Substitutions in a nanobody against Brevibacillus glutaredoxin

The target is glutaredoxin from Brevibacillus.

Target sequence: MANTVIIYTQTTCGPCQEEKMWLTSQQVAFEDRDIRKNDAYFQEAISLGASMTPVTLIKKEDGEDIIIHGFDKEALKEALSL

Starting nanobody, numbered sequentially like the target: QVQLQESGGGLVQAGGSLRLSCAASGSIDDDDIMGWYRQAPGKEREFVAAINSEGISAYADSVKGRFTISRDNAKNTVYLQMNSLKPEDTAVYYCAVFNLLNPKRRYWGQGTQVTVSS

Computed backbone of the complex, before any changes:
């Protein structure tokens, strides 16, 4: 039932800040993974096919994971049933 | 604009080692990532390794533990140390520069051939 929301970010990423602010406004909990300072997070982002930040990984309890590239409000609304 | 020049490719026996180098000319930002991709005949270009200006690195599963990426920021040069080489590592290796904050910043070298004989 509960989704896990992970956002792969960088410190100087404007759209990352916009997405985090928007998710907070929607009362969606998320984990911020800074890829600039952590090999594991950098590896994860690259493995997800990152061409830009943010990359949002939504882990569904009863479905396949959803990967959203960039701050895509429409995709986020759909994936999170907002 | 960035130009990339690879070197260090060649023919090597299985189990052997090679070290690739790639020098970038032009401006490299702190946000630029340098890396390596490869393309075998009849296959799509695939990710091998990448490293950011802080030294944070990533590897394809197929090369982890055998390949090591490193970077000299003062020389704008990236290296790929390839150990325990296998015939399936045979490919043209391409140096790349890309930037996850600015996707339009994506540059490729012309490639260097690596051939691993059994």
């Amino acid at each position: 039932m509960a989704n896990t929301v992970i956002i792969y970010t960088q410190t100087t990423c404007g759209p990352c800040q916009e997405e985090k602010m928007w998710l907070t406004s929607q009362q969606v909990a998320f984990e911020d993974r800074d890829i600039r300072k952590n090999d594991a997070y950098f590896q994860e982002a690259i493995s997800l096919g990152a061409s830009m930040t943010p990359v949002t990984l939504i882990k569904k309890e009863d479905g396949e994971d959803i990967i959203i590239h960039g701050f895509d409000k429409e995709a986020l609304k759909e994936a999170l049933s907002l | 604009q960035v130009q990339l020049q690879e070197s260090g490719g060649g023919l090597v026996q299985a189990g052997g080692s090679l070290r690739l180098s790639c020098a970038a000319s032009g401006s490299i930002d702190d946000d630029d990532i340098m890396g390596w991709y490869r393309q075998a005949p009849g296959k799509e270009r695939e990710f091998v390794a990448a490293i950011n200006s802080e030294g944070i690195s990533a590897y394809a599963d197929s090369v982890k533990g055998r390949f090591t990426i490193s970077r000299d920021n003062a020389k704008n040069t990236v290296y790929l140390q390839m150990n325990s080489l296998k015939p399936e590592d045979t490919a043209v290796y391409y140096c790349a520069v890309f930037n996850l904050l600015n996707p339009k910043r994506r540059y490729w070298g012309q490639g260097t051939q690596v051939t691993v004989s059994s």

All structures here are computed, and the binding outcomes are predictions drawn from them, not measurements.

Once S57T was introduced, the nanobody was predicted to be neither a tighter nor a weaker binder. S57, in CDR2, had hydrogen bonded through its backbone to the target's D39, whereas threonine only grazed D39 and F42. Losing that bond carried no clear cost, and the starting design remained the template.

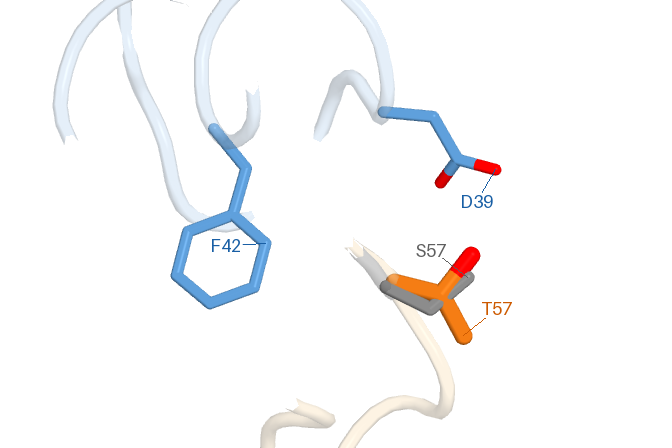
S57T beside target D39 and F42, with the old side chain in gray, the new one in orange and target residues in blue. Here and below, any dashes link polar atoms that lie close in one sampled model; only those that persist from model to model count as bonds in the text.

With I56D, the binder was expected to bind less tightly. I56 in CDR2 had rested against the target's K37, D39 and F42. Aspartate still reached the last two, but put a negative charge beside the negative D39, which probably explains the loss. Nearby, binder N52 gained contact with target F42 but lost its hydrogen bond to the R36 backbone. The binder's A50 also left F42, and its E54 lost a salt bridge to K37.

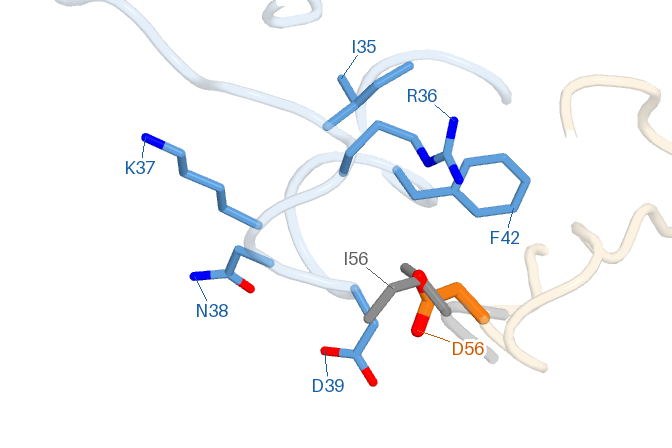
I56D with the target's I35, R36, K37, N38, D39 and F42.

Should N52H be adopted, the models said, the target would be held more tightly. The CDR2 asparagine had hydrogen bonded to the backbone of target R36, while histidine lay against R36 and F42. A flat ring suits both the long arginine side chain and an aromatic neighbor, and that packing apparently outweighed losing the hydrogen bond and the salt bridge from binder E54 to target K37. This mutant became the template.

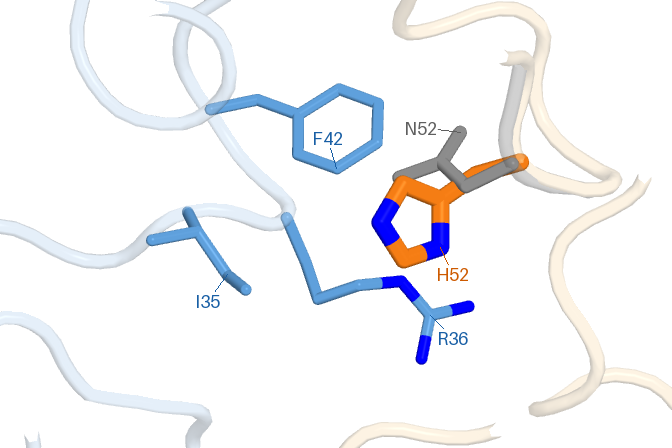
N52H near target residues I35, R36 and F42.

The thing to know about L100F/L101I was that it strengthened the predicted interaction. In CDR3, L100 had covered the target's A50, S51, M52 and T53, with a backbone-to-backbone hydrogen bond to T53. Phenylalanine kept all of this and also reached target I35. Isoleucine at 101 touched target Q10 and C13, as leucine had. The extra hydrophobic reach is a plausible cause, although the two substitutions were not separated. Both were carried into the template.

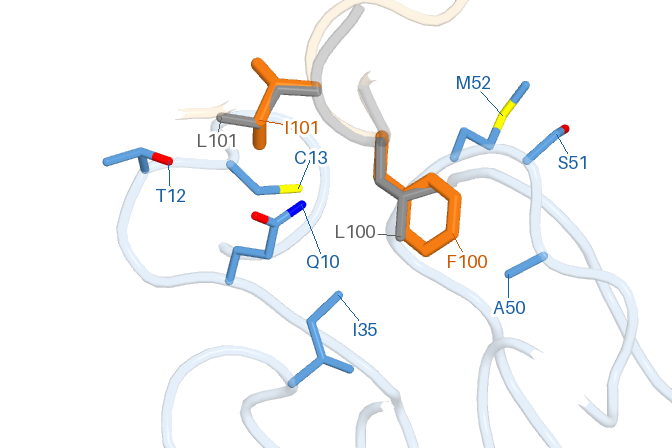
L100F/L101I against target Q10, T12, C13, I35, A50, S51 and M52.

The Y59R mutant was thought to be just as able to bind the target. This CDR2 position hydrogen bonded to target Q43 through its backbone, which arginine supplied as well as tyrosine did. The template kept Y59.

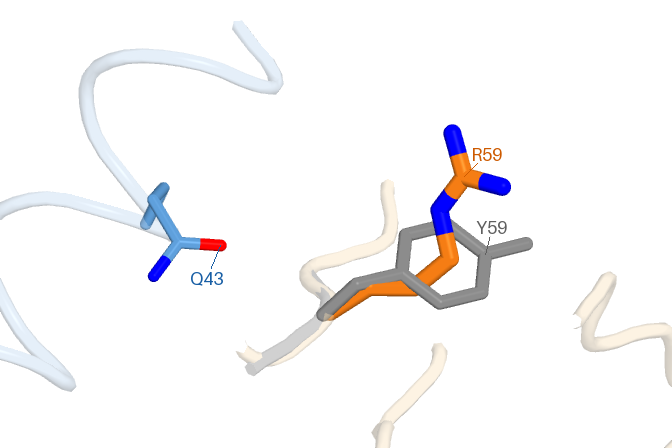
Y59R next to the target's Q43.

If F98L were made, binding would probably be about the same. F98 in CDR3 only brushed target I46, and leucine made no lasting contact with the target, while the binder's F100 picked up I46. There seemed to be little to lose, and the template was unchanged.

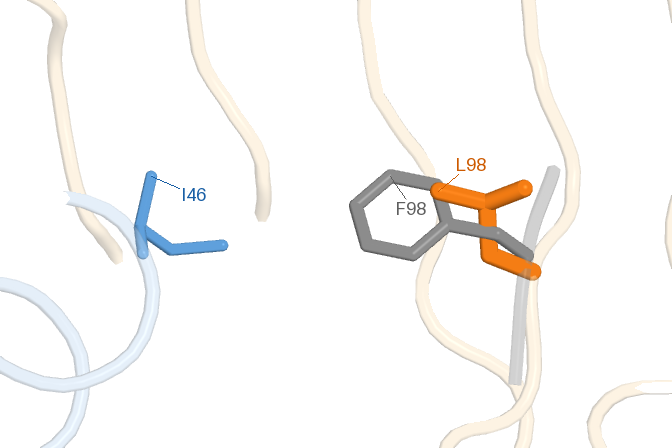
F98L next to the target's I46.

Once A58H was introduced, the nanobody became a much weaker binder in the prediction. The small CDR2 alanine had sat against F42 and Q43 on a target helix. Histidine instead met R36, D39 and F42, hydrogen bonding to D39, and the interface rearranged. Binder F47 and F98 gained contact with target F42, and binder K64 formed a salt bridge with D39, but binder I33 and H52 lost F42, and D30 lost its backbone hydrogen bond to R36. The likely reading is that the ring did not fit and forced a poorer pose.

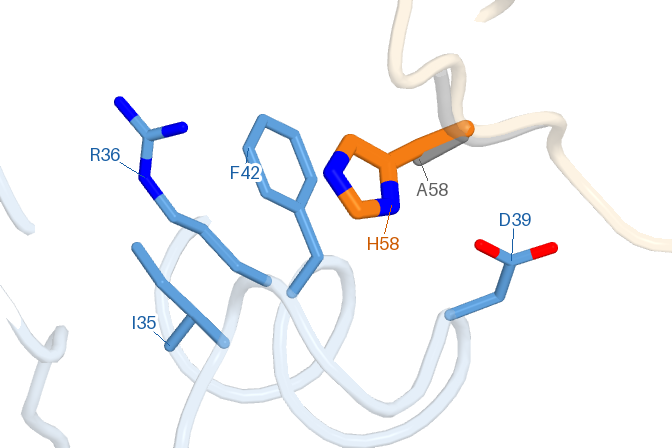
A58H with target I35, R36, D39 and F42, the old binder laid onto the new pose.

With E54G, the binder was expected to bind less tightly. In the current template, E54 of CDR2 lay along target R36 and formed a salt bridge with it. Glycine, having no side chain, made no steady contact, so the loss of charge pairing and packing is the natural explanation.

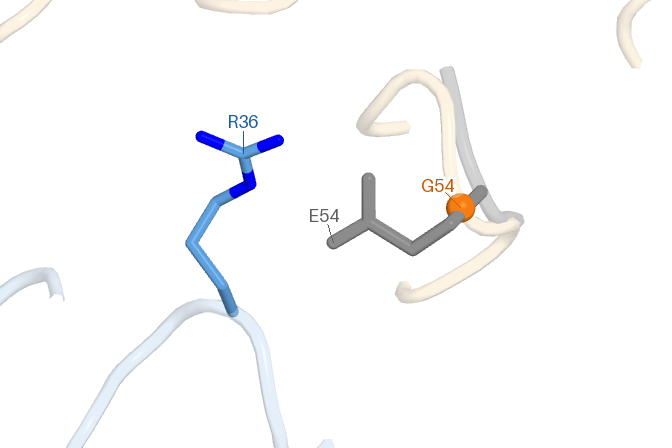
E54G beside the target's R36.

Should F100H be adopted, the target was predicted to be held far more weakly. Histidine kept the backbone bond to target T53, still touched A50, S51 and M52, and added a hydrogen bond to the target's A50 backbone. It gave up phenylalanine's packing with I35 and T53, however. A polar ring seems a poor replacement for a hydrophobic one near isoleucine and methionine, even with an extra hydrogen bond.

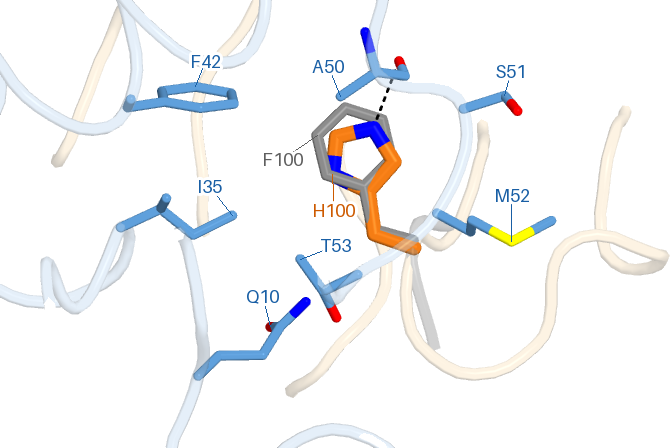
F100H among target Q10, I35, F42, A50, S51, M52 and T53.

The thing to know about S57V/F100L was that it greatly weakened the modelled interaction. Valine kept the backbone hydrogen bond from position 57 to target D39. Leucine at 100 lost target I35 but still covered A50 through T53, with backbone hydrogen bonding to T53. These modest changes do not explain so large a drop, and neither substitution could be blamed alone.

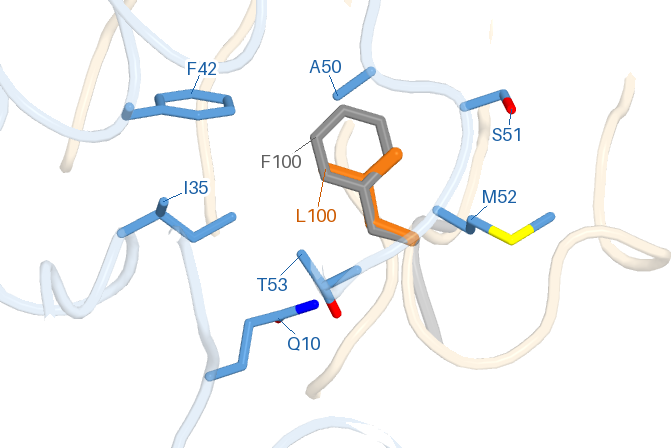
The F100L substitution of this mutant, with target Q10, I35, F42, A50, S51, M52 and T53.

The I101V mutant was thought to be about as able to bind the target as the template. Isoleucine had touched target Q10 and C13, and valine touched both plus T12. The smaller branched side chain apparently served equally well, and I101 stayed.

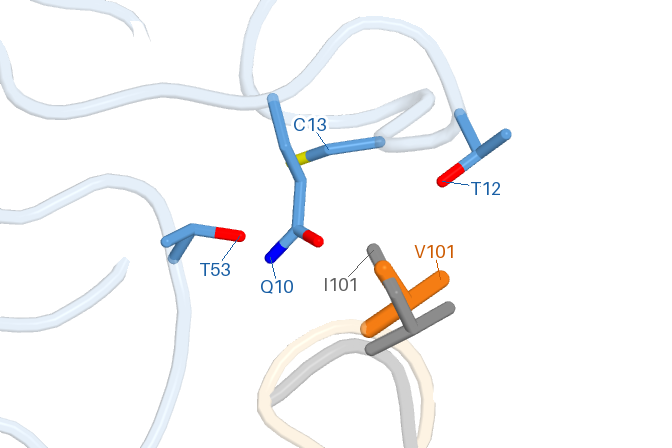
I101V against target Q10, T12, C13 and T53.

If G55V/F98W were made, binding would probably be badly compromised. G55 in CDR2 had only skimmed target D39, as F98 had target I46. The mutant could not be placed reliably on the target, so there were no new contacts to interpret. Valine might strain a turn that needs glycine, or tryptophan might be too bulky, but both are guesses.

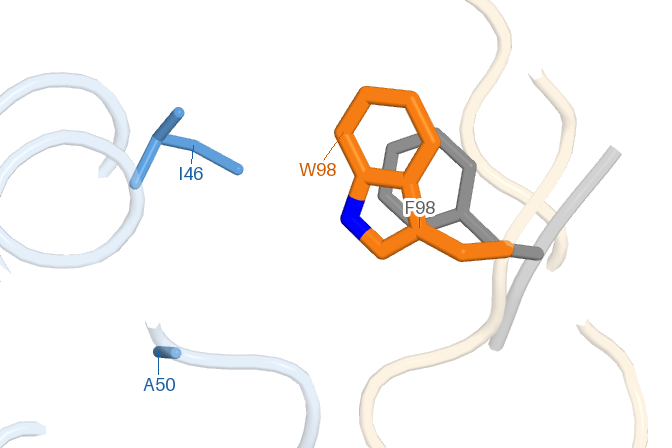
The F98W substitution of this mutant, near target I46 and A50.

Once E54Q was introduced, the nanobody was predicted to be a far weaker binder. Glutamine is nearly the shape of glutamate but uncharged, and a hydrogen bond to target R36 replaced the salt bridge and packing. Together with E54G, this suggests that the negative charge matters. The contacts do not explain why glutamine fared worse than glycine.

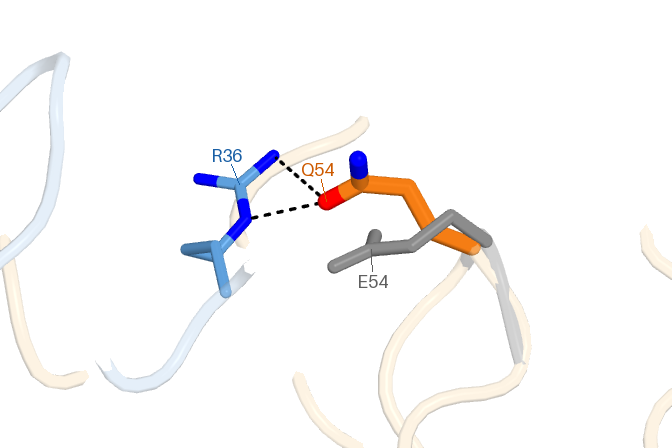
E54Q beside the target's R36.

With H52F, the binder was expected to bind more tightly. Phenylalanine kept histidine's contacts with target R36 and F42 and extended to I35. From asparagine to histidine to phenylalanine, this position improved as it became larger and less polar, as though the patch rewarded burial more than hydrogen bonding. This mutant became the template.

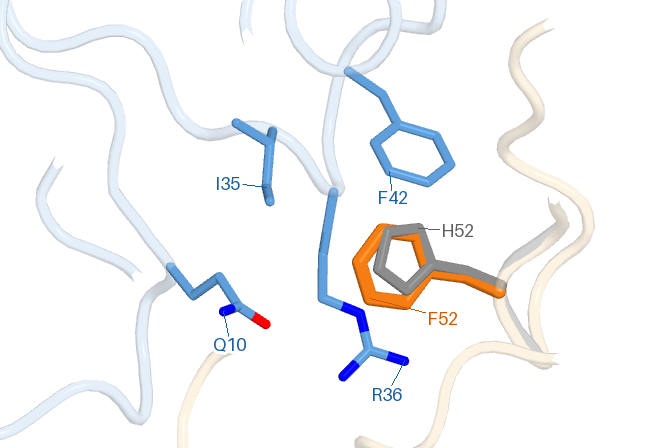
H52F among target Q10, I35, R36 and F42.

Should F52G/S57P be adopted, the models had the target held far more weakly. Glycine lost target I35 and hardly reached R36 and F42, while proline, which has no backbone NH, lost the hydrogen bond to D39 and only grazed D39 and F42. Binder D30 lost a salt bridge to target R36, and I56 shifted from R36 to K37. New contacts from binder D31 to R36 and from K64 to Q43 did not compensate. Removing the ring is a likely cause, but proline may have contributed.

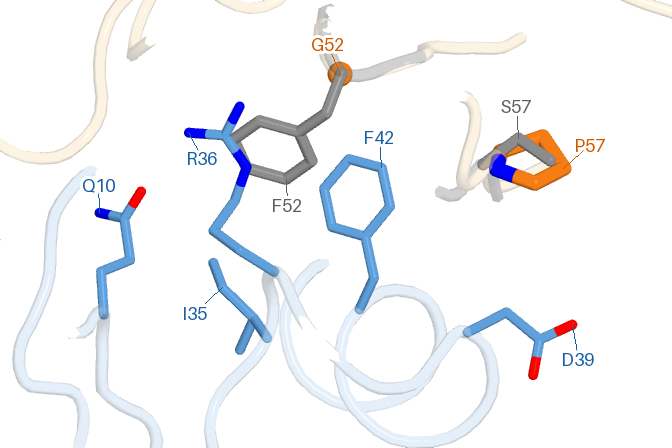
F52G/S57P with target Q10, I35, R36, D39 and F42.

The thing to know about D31A/F100L was that it left the predicted interaction about where it was. D31 in CDR1 lost its salt bridge to target R36, with alanine only brushing Q10 and R36. Leucine at 100 lost target I35 and A50 but kept S51, M52 and T53, including the backbone bonding. Leucine could thus be tolerated, at least alongside F52 and A31, which cautions against blaming it alone for the S57V/F100L result or crediting F100 alone for the earlier gain. The template was unchanged.

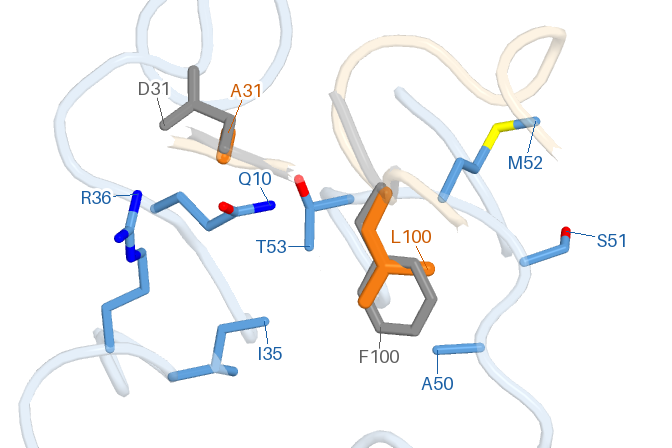
D31A/F100L with target Q10, I35, R36, A50, S51, M52 and T53.

The F100S mutant was thought to be much less able to bind the target. Serine kept the backbone bond to target T53 and hydrogen bonded to Q10, but of phenylalanine's packing only M52 remained. The binder's P103 also lost target M52, although its A58 gained I46. As with histidine, a new polar contact apparently could not replace hydrophobic coverage.

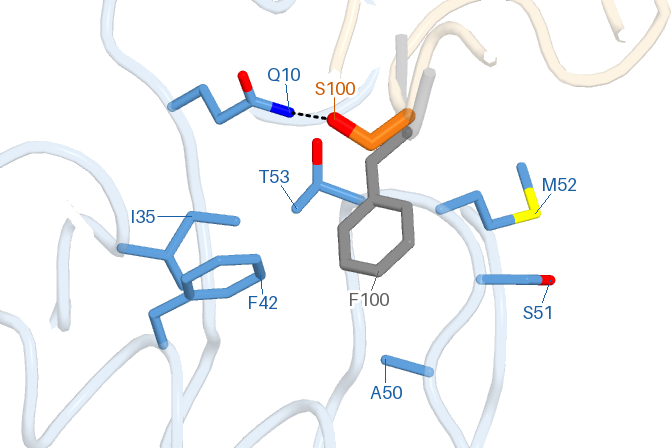
F100S among target Q10, I35, F42, A50, S51, M52 and T53.

If Y59H were made, binding would probably be essentially untouched. The backbone hydrogen bond to target Q43 persisted, as it had with arginine, suggesting again that this side chain matters little. Y59 stayed.

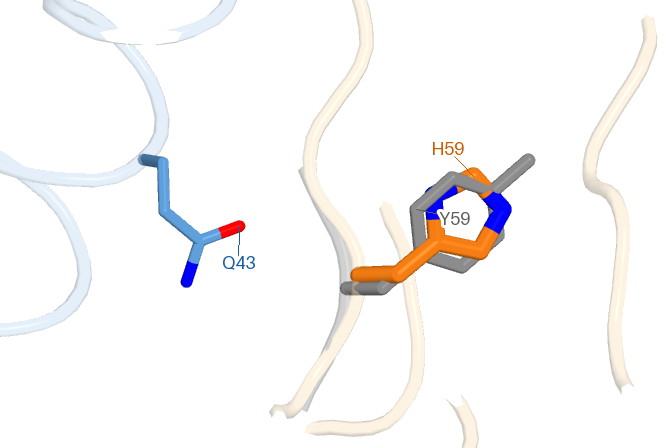
Y59H next to the target's Q43.

Once I51L/A58R was introduced, the nanobody became a far weaker predicted binder. I51 in CDR2 had made only marginal contact with target F42, while A58 sat against F42 and Q43. No trustworthy binding arrangement emerged for the mutant. Crowding by arginine would fit the A58H result, although a contribution from I51L cannot be excluded.

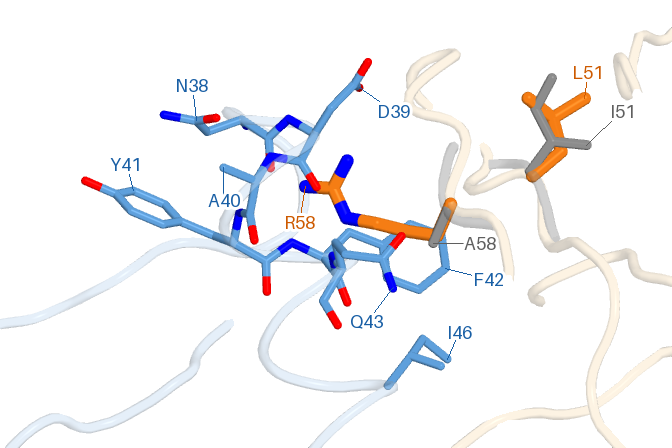
I51L/A58R laid onto the earlier design's pose, with target N38, D39, A40, Y41, F42, Q43 and I46.

The best design was the template produced by H52F, which carried N52F/L100F/L101I relative to the start. It was predicted to bind far better than the starting nanobody, with a confidently modelled interface.

Final sequence: QVQLQESGGGLVQAGGSLRLSCAASGSIDDDDIMGWYRQAPGKEREFVAAIFSEGISAYADSVKGRFTISRDNAKNTVYLQMNSLKPEDTAVYYCAVFNFINPKRRYWGQGTQVTVSS

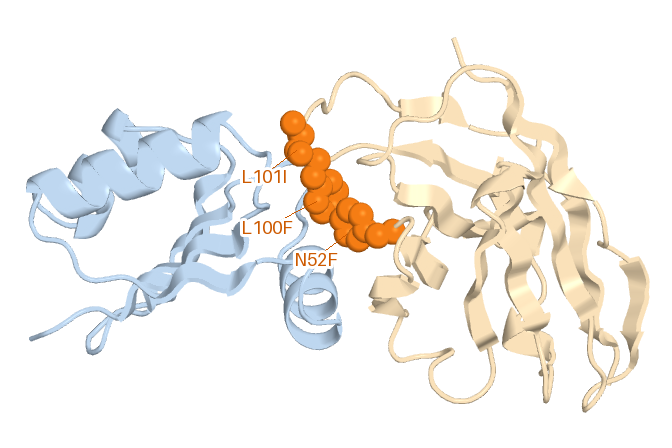
The final complex, with the target pale blue, the binder pale orange and the side chains that differ from the start as orange spheres.

For this target, the predictions favor hydrophobic side chains at binder positions 52 and 100. Phenylalanine did best at 52, against the target's I35, R36 and F42. At 100, phenylalanine covered target I35 and A50 through T53 while its backbone paired with T53. Leucine was tolerated there in one setting, but histidine and serine were very costly. Around these, binder I33 and A50 met target F42, framework F47 met I46, and P103 met M52.

The predictions also favor a negative charge at binder 54, facing target R36. Binder D30, D31 and S53 engaged that arginine too, though D31 appeared dispensable in the one double mutant that changed it. Position 56 suits a hydrophobic residue such as isoleucine, and an acid there, beside target D39, is best avoided. Position 58 appears to need a small side chain against target F42 and Q43.

The models allow more freedom at 59, which bonds through its backbone, and accept threonine at 57, leucine at 98, and either isoleucine or valine at 101. Valine or proline at 57, valine at 55, tryptophan at 98 and leucine at 51 appeared only in poorly performing double mutants, so they warrant caution, with their individual effects unknown.